# Mutating a minibinder against a type II secretion system F family protein

The target is a type II secretion system F family protein from Pediococcus acidilactici.

Target sequence: MAKLPTKYIRTTSTGKIPLADQAFIFSTMVDLLKMGISLRKSVDFIRIMRPSIAKPMQNVIEQLQRGQSFSAAFQPYVSTNIYYQLAIADQHGGLVRTLNTIAQIFTSQEQQRKNYGQ

Starting binder: MSLFSFFPDSEDYKEDVKDAIDKLIEAYGPDSKEDRKKVRKAAREIKRSLLKYLRAKDPEEKKKASKDLMEAILDFLDVLDEVEENQ

Folding the sequences together gives this model.
Amino acid sequence: MAKLPTKYIRTTSTGKIPLADQAFIFSTMVDLLKMGISLRKSVDFIRIMRPSIAKPMQNVIEQLQRGQSFSAAFQPYVSTNIYYQLAIADQHGGLVRTLNTIAQIFTSQEQQRKNYGQ
Amino acid sequence: MSLFSFFPDSEDYKEDVKDAIDKLIEAYGPDSKEDRKKVRKAAREIKRSLLKYLRAKDPEEKKKASKDLMEAILDFLDVLDEVEENQ
Repeated sequence: MAKLPTKYIRTTSTGKIPLADQAFIFSTMVDLLKMGISLRKSVDFIRIMRPSIAKPMQNVIEQLQRGQSFSAAFQPYVSTNIYYQLAIADQHGGLVRTLNTIAQIFTSQEQQRKNYGQ
Repeated sequence: MSLFSFFPDSEDYKEDVKDAIDKLIEAYGPDSKEDRKKVRKAAREIKRSLLKYLRAKDPEEKKKASKDLMEAILDFLDVLDEVEENQ
């Protein structure tokens, strides 16, 4: 049995990206895509700013380069419900709107936890 | 942008960001001396901006530093795109 360094285990026991990191990913992507930044560049931005998930982000970039959809690239890392929403956006458009909805769910949860947030 | 308020505030984080930047540069593989110089200069601005962000204590200073950091990263990524197109 190979023992992996702890620093490479930055996902949950099921291989999903931790919810706090997903919140960062989706809210950051909304901001960048609204500015006209490409998907690849947006994922590279996240890879720099959150190194603990750099390996999942590298895999996402590799899948996008192979012609996979955004939803397919993220499928291993998100809940089935989130994947489903992303897949609909890939098929019918509105990716930024979809990401904003997802990001608002995570942001709303964080706001309520702080006790001082709106 | 309040997004940066959730980042770790440690020296280990700084080194991890530096390592991520270096790996991106290696992956793009700038060929020319001029391109390597442009990429390294842009990377240095990220590192400097990150330090300024991590050191900022005042909320207004932190907000400005986070915007400056975002712009530095985007500029770096633009430089990488230019390098890729040249090769």

All structures and binding outcomes here are computed predictions, not measurements.

## L3H+F76I+L77V+D81Y

Does L3H+F76I+L77V+D81Y impair binding to the target?

Result: Yes, predicted binding is impaired. Binder L77 lies against target K41, D44 and F45, while the shorter valine reaches only D44. Binder I76 only grazes target I48, and Y81 trades a salt bridge with target K41 for contacts with R40 and D44. Thinner hydrophobic packing may be the cost. The starting design remains the current lead.

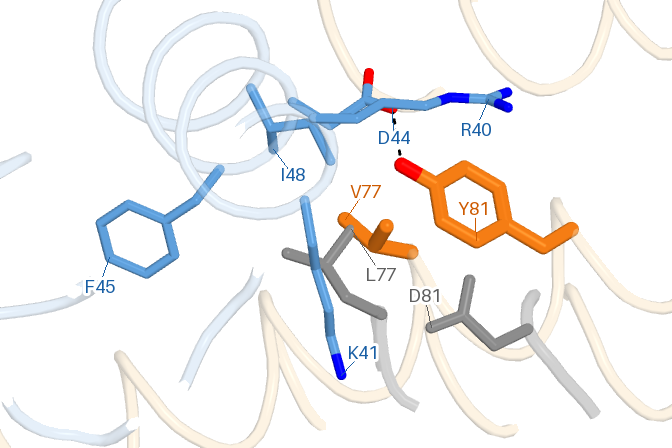
L77V and D81Y near target K41, D44 and F45, with old side chains gray, new ones orange and target residues blue. Throughout, dashed lines are the polar contacts of just the one model drawn; the text counts only contacts that most of the models share.

## F6V+L69F+M70T+D81M

Does binding get worse or better with F6V+L69F+M70T+D81M?

Result: Far worse, the prediction says, with no reliable bound arrangement. In the current lead, binder M70 touches target M35 and F45, a greasy patch that small, polar threonine may cover poorly.

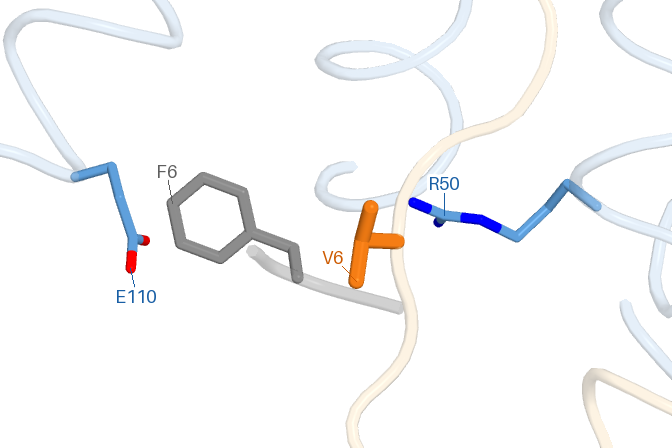
F6V overlaid on the current lead's pose, near target R50 and E110.

## L3A+F7L+V17R+E61K

How does L3A+F7L+V17R+E61K rate: helps, hurts, or neutral?

Result: It hurts predicted binding greatly, and the binder cannot be placed with confidence. Binder V17 normally rests on target P51, where a long, charged arginine plausibly fits badly, although no mutation is tested alone.

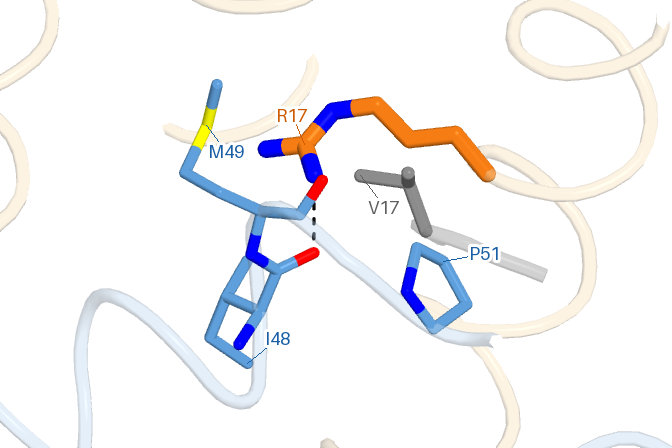
V17R near target I48, M49 and P51.

## M1Y+F6I+L69F+I73N

Does M1Y+F6I+L69F+I73N do anything to binding at all?

Result: Yes, it sharply weakens predicted binding, leaving no trustworthy complex. Binder I73 sits against target F45, I48 and M49, where an asparagine amide would probably lack hydrogen-bond partners.

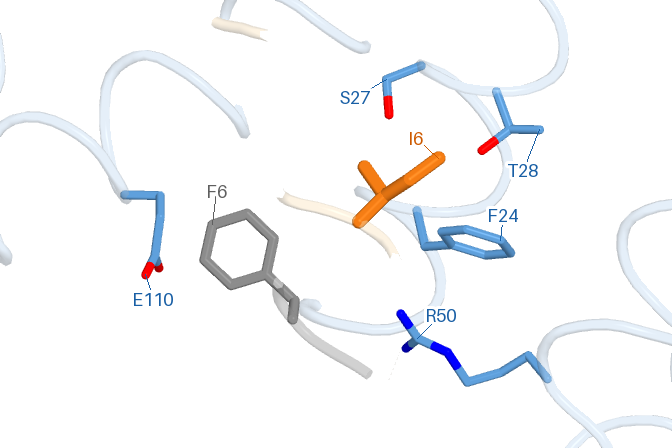
F6I overlaid on the current lead's pose, near target F24, T28 and E110.

## F7Q+Y13N+I21Y+D78Y

Does F7Q+Y13N+I21Y+D78Y impair binding?

Result: Yes, severely in the prediction, which finds no convincing fit. The binder loses two aromatic rings that meet target M49 and an acid that pairs with target K41. Tyrosine at binder position 21 may also crowd target I48.

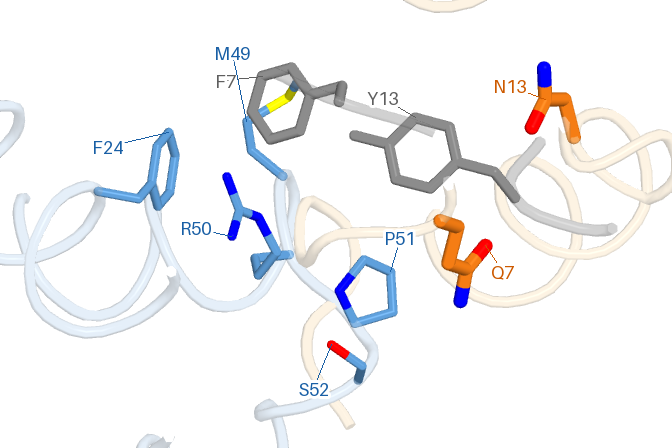
Y13N and F7Q overlaid on the current lead's pose, near target F24, M49 and P51.

## Y13E+D16A+V17R+I73A

Is binding worse or better with Y13E+D16A+V17R+I73A?

Result: Much worse, as modelled, and the binder's placement is uncertain. Binder Y13, D16 and V17 all touch target P51, and D16 also pairs with target K7. Replacing them together probably dismantles that patch, which obscures any effect of I73A.

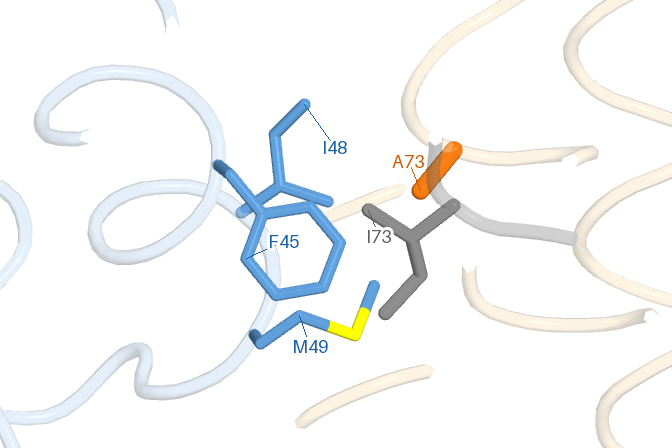
I73A near target F45, I48 and M49.

## L3Y+F4W+Y28N+L74W

Does L3Y+F4W+Y28N+L74W help, hurt, or do neither?

Result: It hurts computed binding badly, and no dependable complex emerges. Bulkier rings replace binder L3, F4 and L74, while asparagine may be too short to keep binder Y28's hydrogen bond to target R40. The cause is unresolved.

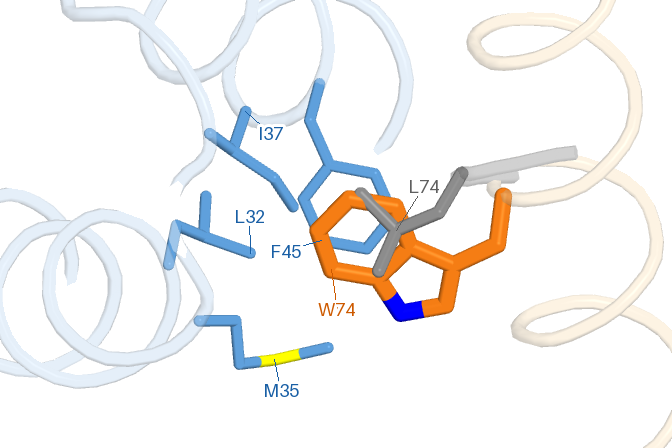
L74W near target L32, I37 and F45.

## L3W+Y13N+M70I+L77F

Does L3W+Y13N+M70I+L77F affect binding at all?

Result: Yes, predicted binding is far weaker, with no credible docking. Binder M70 and L77 both lean on target F45, so reshaping the pair could spoil that fit.

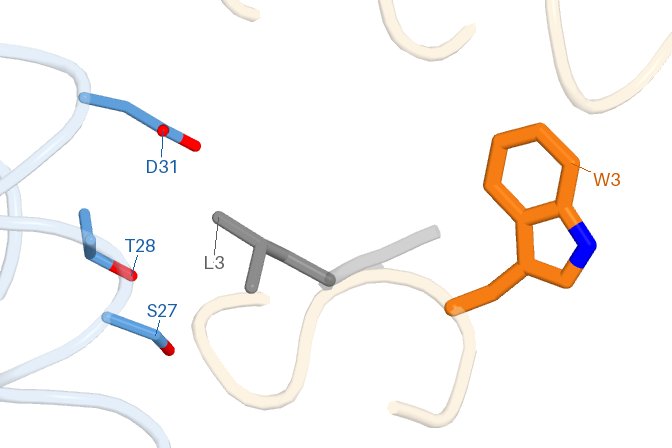
L3W overlaid on the current lead's pose, near target S27, T28 and D31.

## F4Y+F7Y+M70I+L74W

Does F4Y+F7Y+M70I+L74W impair binding?

Result: No, predicted binding is left about intact. Both new tyrosines lose contact with target M49, and binder I70 keeps target F45 but loses M35. Binder W74 retains target L32, I37 and F45 and adds K41, suggesting room for a large ring. Gains may offset losses, and the variant is not carried forward.

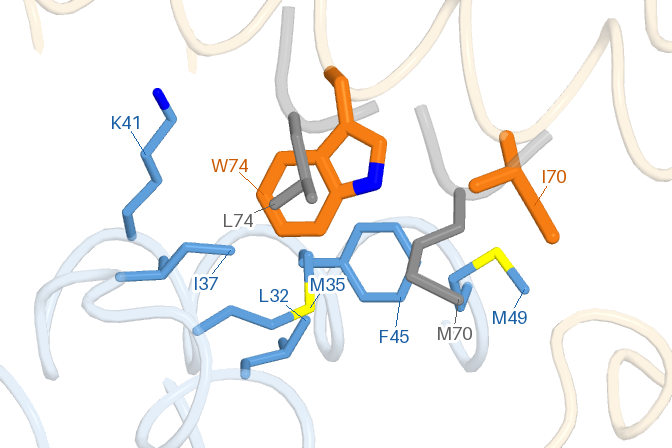
L74W and M70I near target L32, M35, I37, K41 and F45.

## F7K+Y13K+V17I+I21A

Does binding get worse or better with F7K+Y13K+V17I+I21A?

Result: Far worse, by prediction, with no reliable structure to inspect. Lysines replace the binder's rings beside target M49, and alanine shortens the side chain facing target I48. Lost hydrophobic coverage is a plausible cause.

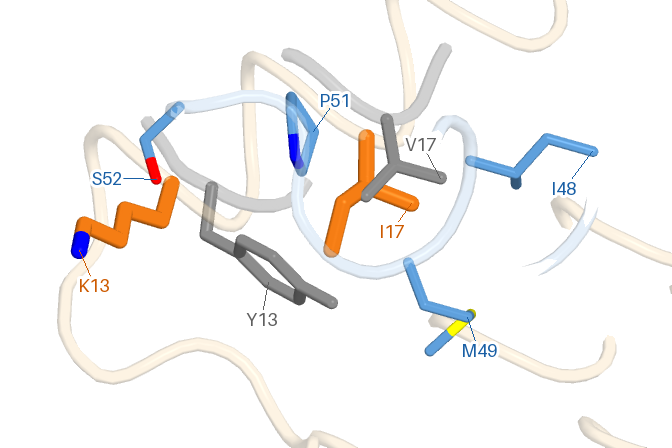
Y13K and V17I overlaid on the current lead's pose, near target M49 and P51.

## F4L+L69F+L74F+L77I

How does F4L+L69F+L74F+L77I rate: helps, hurts, or neutral?

Result: It hurts predicted binding greatly. Both new phenylalanines keep the old contacts, but binder L4 loses target M49. Binder I77 gives up target K41 and F45 while gaining I48, and binder D81's salt bridge disappears. Branching close to the backbone may suit position 77 poorly, though the contacts do not fully explain so large a drop.

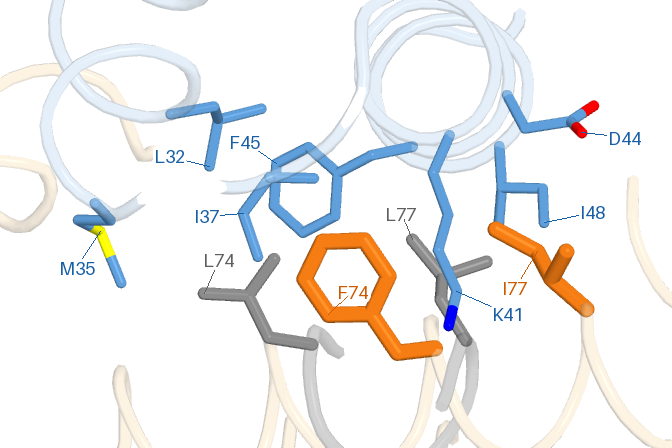
L74F and L77I near target K41, D44, F45 and I48.

## F4R+Y13V+L74M+D81Q

Does F4R+Y13V+L74M+D81Q do anything to binding?

Result: Not really, it is predicted to be neutral. Binder positions 4, 13 and 81 all lose steady contact, which suggests that their interactions are dispensable here. Binder M74 keeps a hydrophobic side chain against target I37 and F45. The current lead stands.

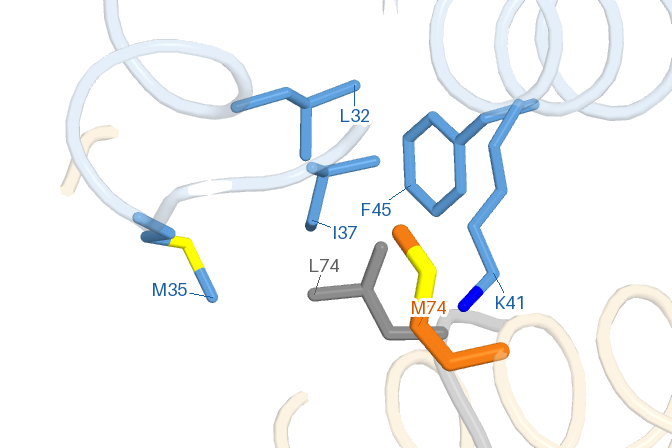
L74M near target I37, K41 and F45.

## L3A+V17I+I21T+L74V

Does L3A+V17I+I21T+L74V impair binding?

Result: Yes, modelled binding is heavily impaired, with no clear placement. Threonine brings a hydroxyl beside target I48, and valine may be too short to span target L32, I37 and F45 as binder L74 does.

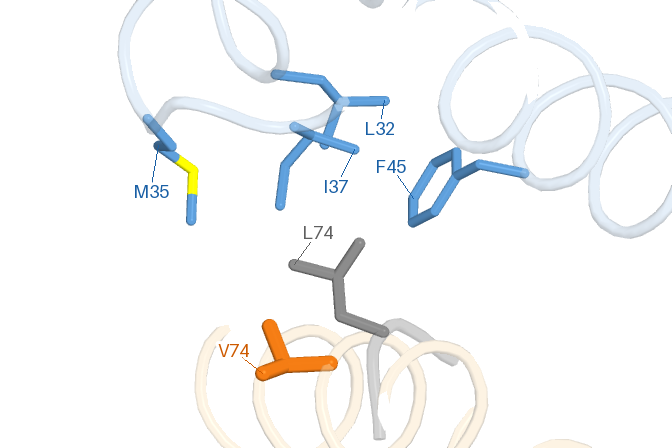
L74V overlaid on the current lead's pose, near target L32, I37 and F45.

## L3A+E11S+Y28R+D58T

Is binding worse or better with L3A+E11S+Y28R+D58T?

Result: Better, the prediction says. Binder position 28 exchanges a hydrogen bond to target R40 for a salt bridge with target D44, despite sitting near R40's positive charge. Binder A3 still touches target T28, D16 picks up target Y8, and binder S11 and T58 make no lasting contact. The new charge pair is a plausible but unisolated cause. This variant becomes the current lead.

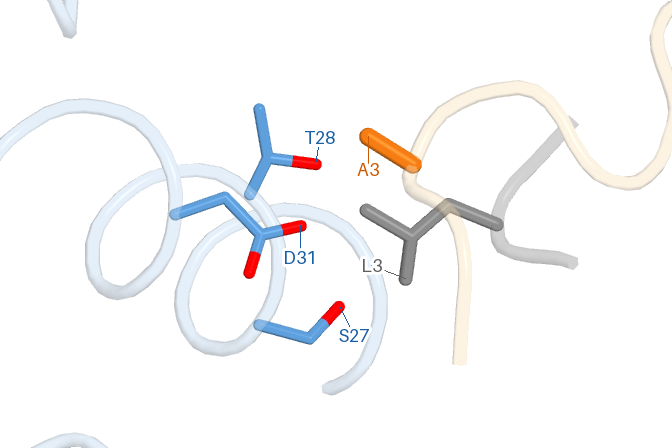
L3A near target S27, T28 and D31.

## A20I+A27E+I73A+D81E

Does A20I+A27E+I73A+D81E help, hurt, or do neither?

Result: It helps predicted binding. Binder A20 only brushes the target, whereas isoleucine nestles among target Y8, I48, P51 and A54, apparently filling a vacant hydrophobic site. Binder E27 adds a salt bridge with target R47, and E81 keeps the one with target K41. These gains seem to outweigh the shrinkage at binder position 73, which keeps target F45 but loses I48 and M49. All four mutations join the current lead.

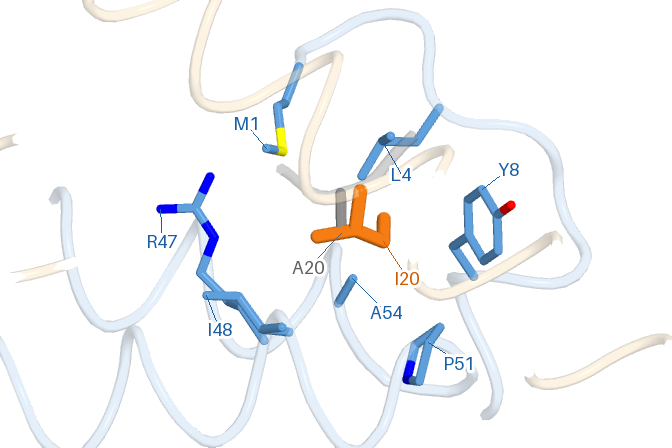
A20I near target Y8, I48, P51 and A54.

## F4L+I21A+R28Y+E85A

Does F4L+I21A+R28Y+E85A change binding at all?

Result: Yes, it greatly weakens predicted binding, and the complex becomes uncertain. Tyrosine cannot form binder R28's salt bridge with target D44, and I21A trims a side chain resting on target I48. The starting design docks with Y28, so that reversal alone seems an incomplete explanation.

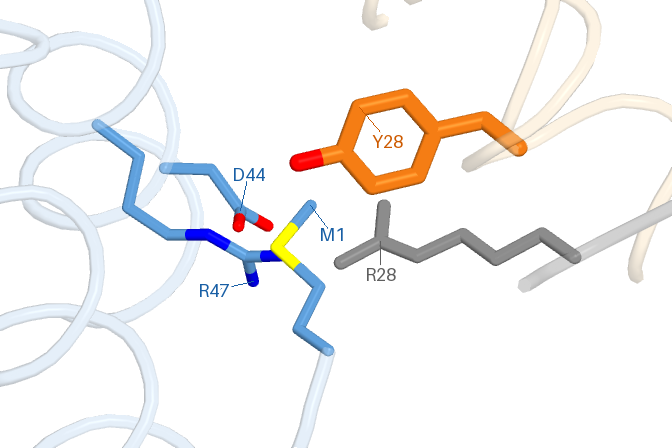
R28Y overlaid on the current lead's pose, near target D44 and R47.

## F4L+Y13K+D16E+I20V

Does F4L+Y13K+D16E+I20V impair binding?

Result: No, predicted binding stays about the same. Binder L4 and K13 make no steady contact, and E16 loses the salt bridge with target K7. Binder V20 still covers target I48 and P51, while binder F6 gains target F24 and M49, perhaps compensating. The current lead is kept.

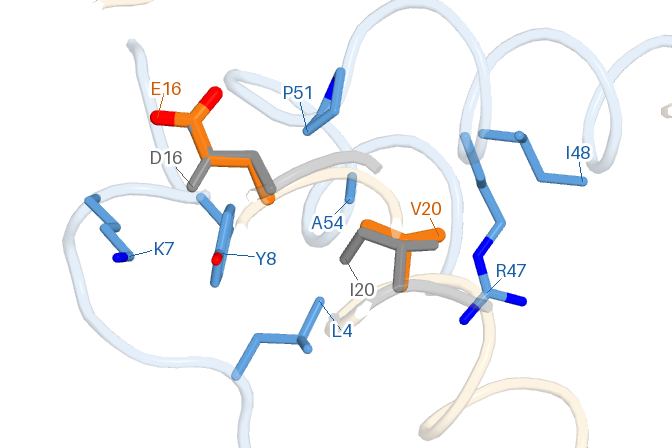
I20V and D16E near target K7, Y8, I48 and P51.

## What this target wants from a binder

The best design carries L3A+E11S+A20I+A27E+Y28R+D58T+I73A+D81E. It is predicted to bind far better than the start, with a confidently modelled interface.

Final sequence: MSAFSFFPDSSDYKEDVKDIIDKLIEERGPDSKEDRKKVRKAAREIKRSLLKYLRAKTPEEKKKASKDLMEAALDFLDVLEEVEENQ

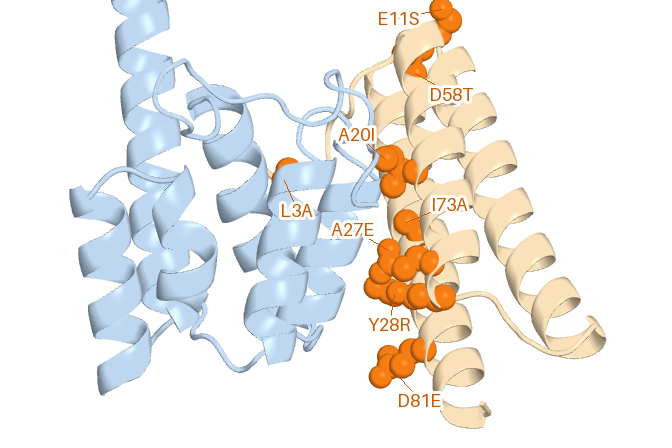
The final complex, with the target pale blue, the binder pale orange and mutated side chains as orange spheres.

The predictions favor a hydrophobic face built from two binder helices. On the first, V17, I21, L24 and an isoleucine or valine at position 20 cover the area around target I48 and P51. On the third, L69, M70, A73, L74, F76 and L77 cover target F45 and its neighbors. Binder position 74 can accept methionine or tryptophan in some combinations.

Around this core, the predictions favor complementary charges: binder E27 with target R47, binder R28 with target D44, and binder D78 and E81 with target K41. Binder F4 and Y13 appear replaceable.

Every variant that alters binder V17, I21 or L77, or introduces L69F, fares worse, though always alongside other mutations. The predictions therefore favor preserving those residues and keeping polar or charged side chains out of the hydrophobic center.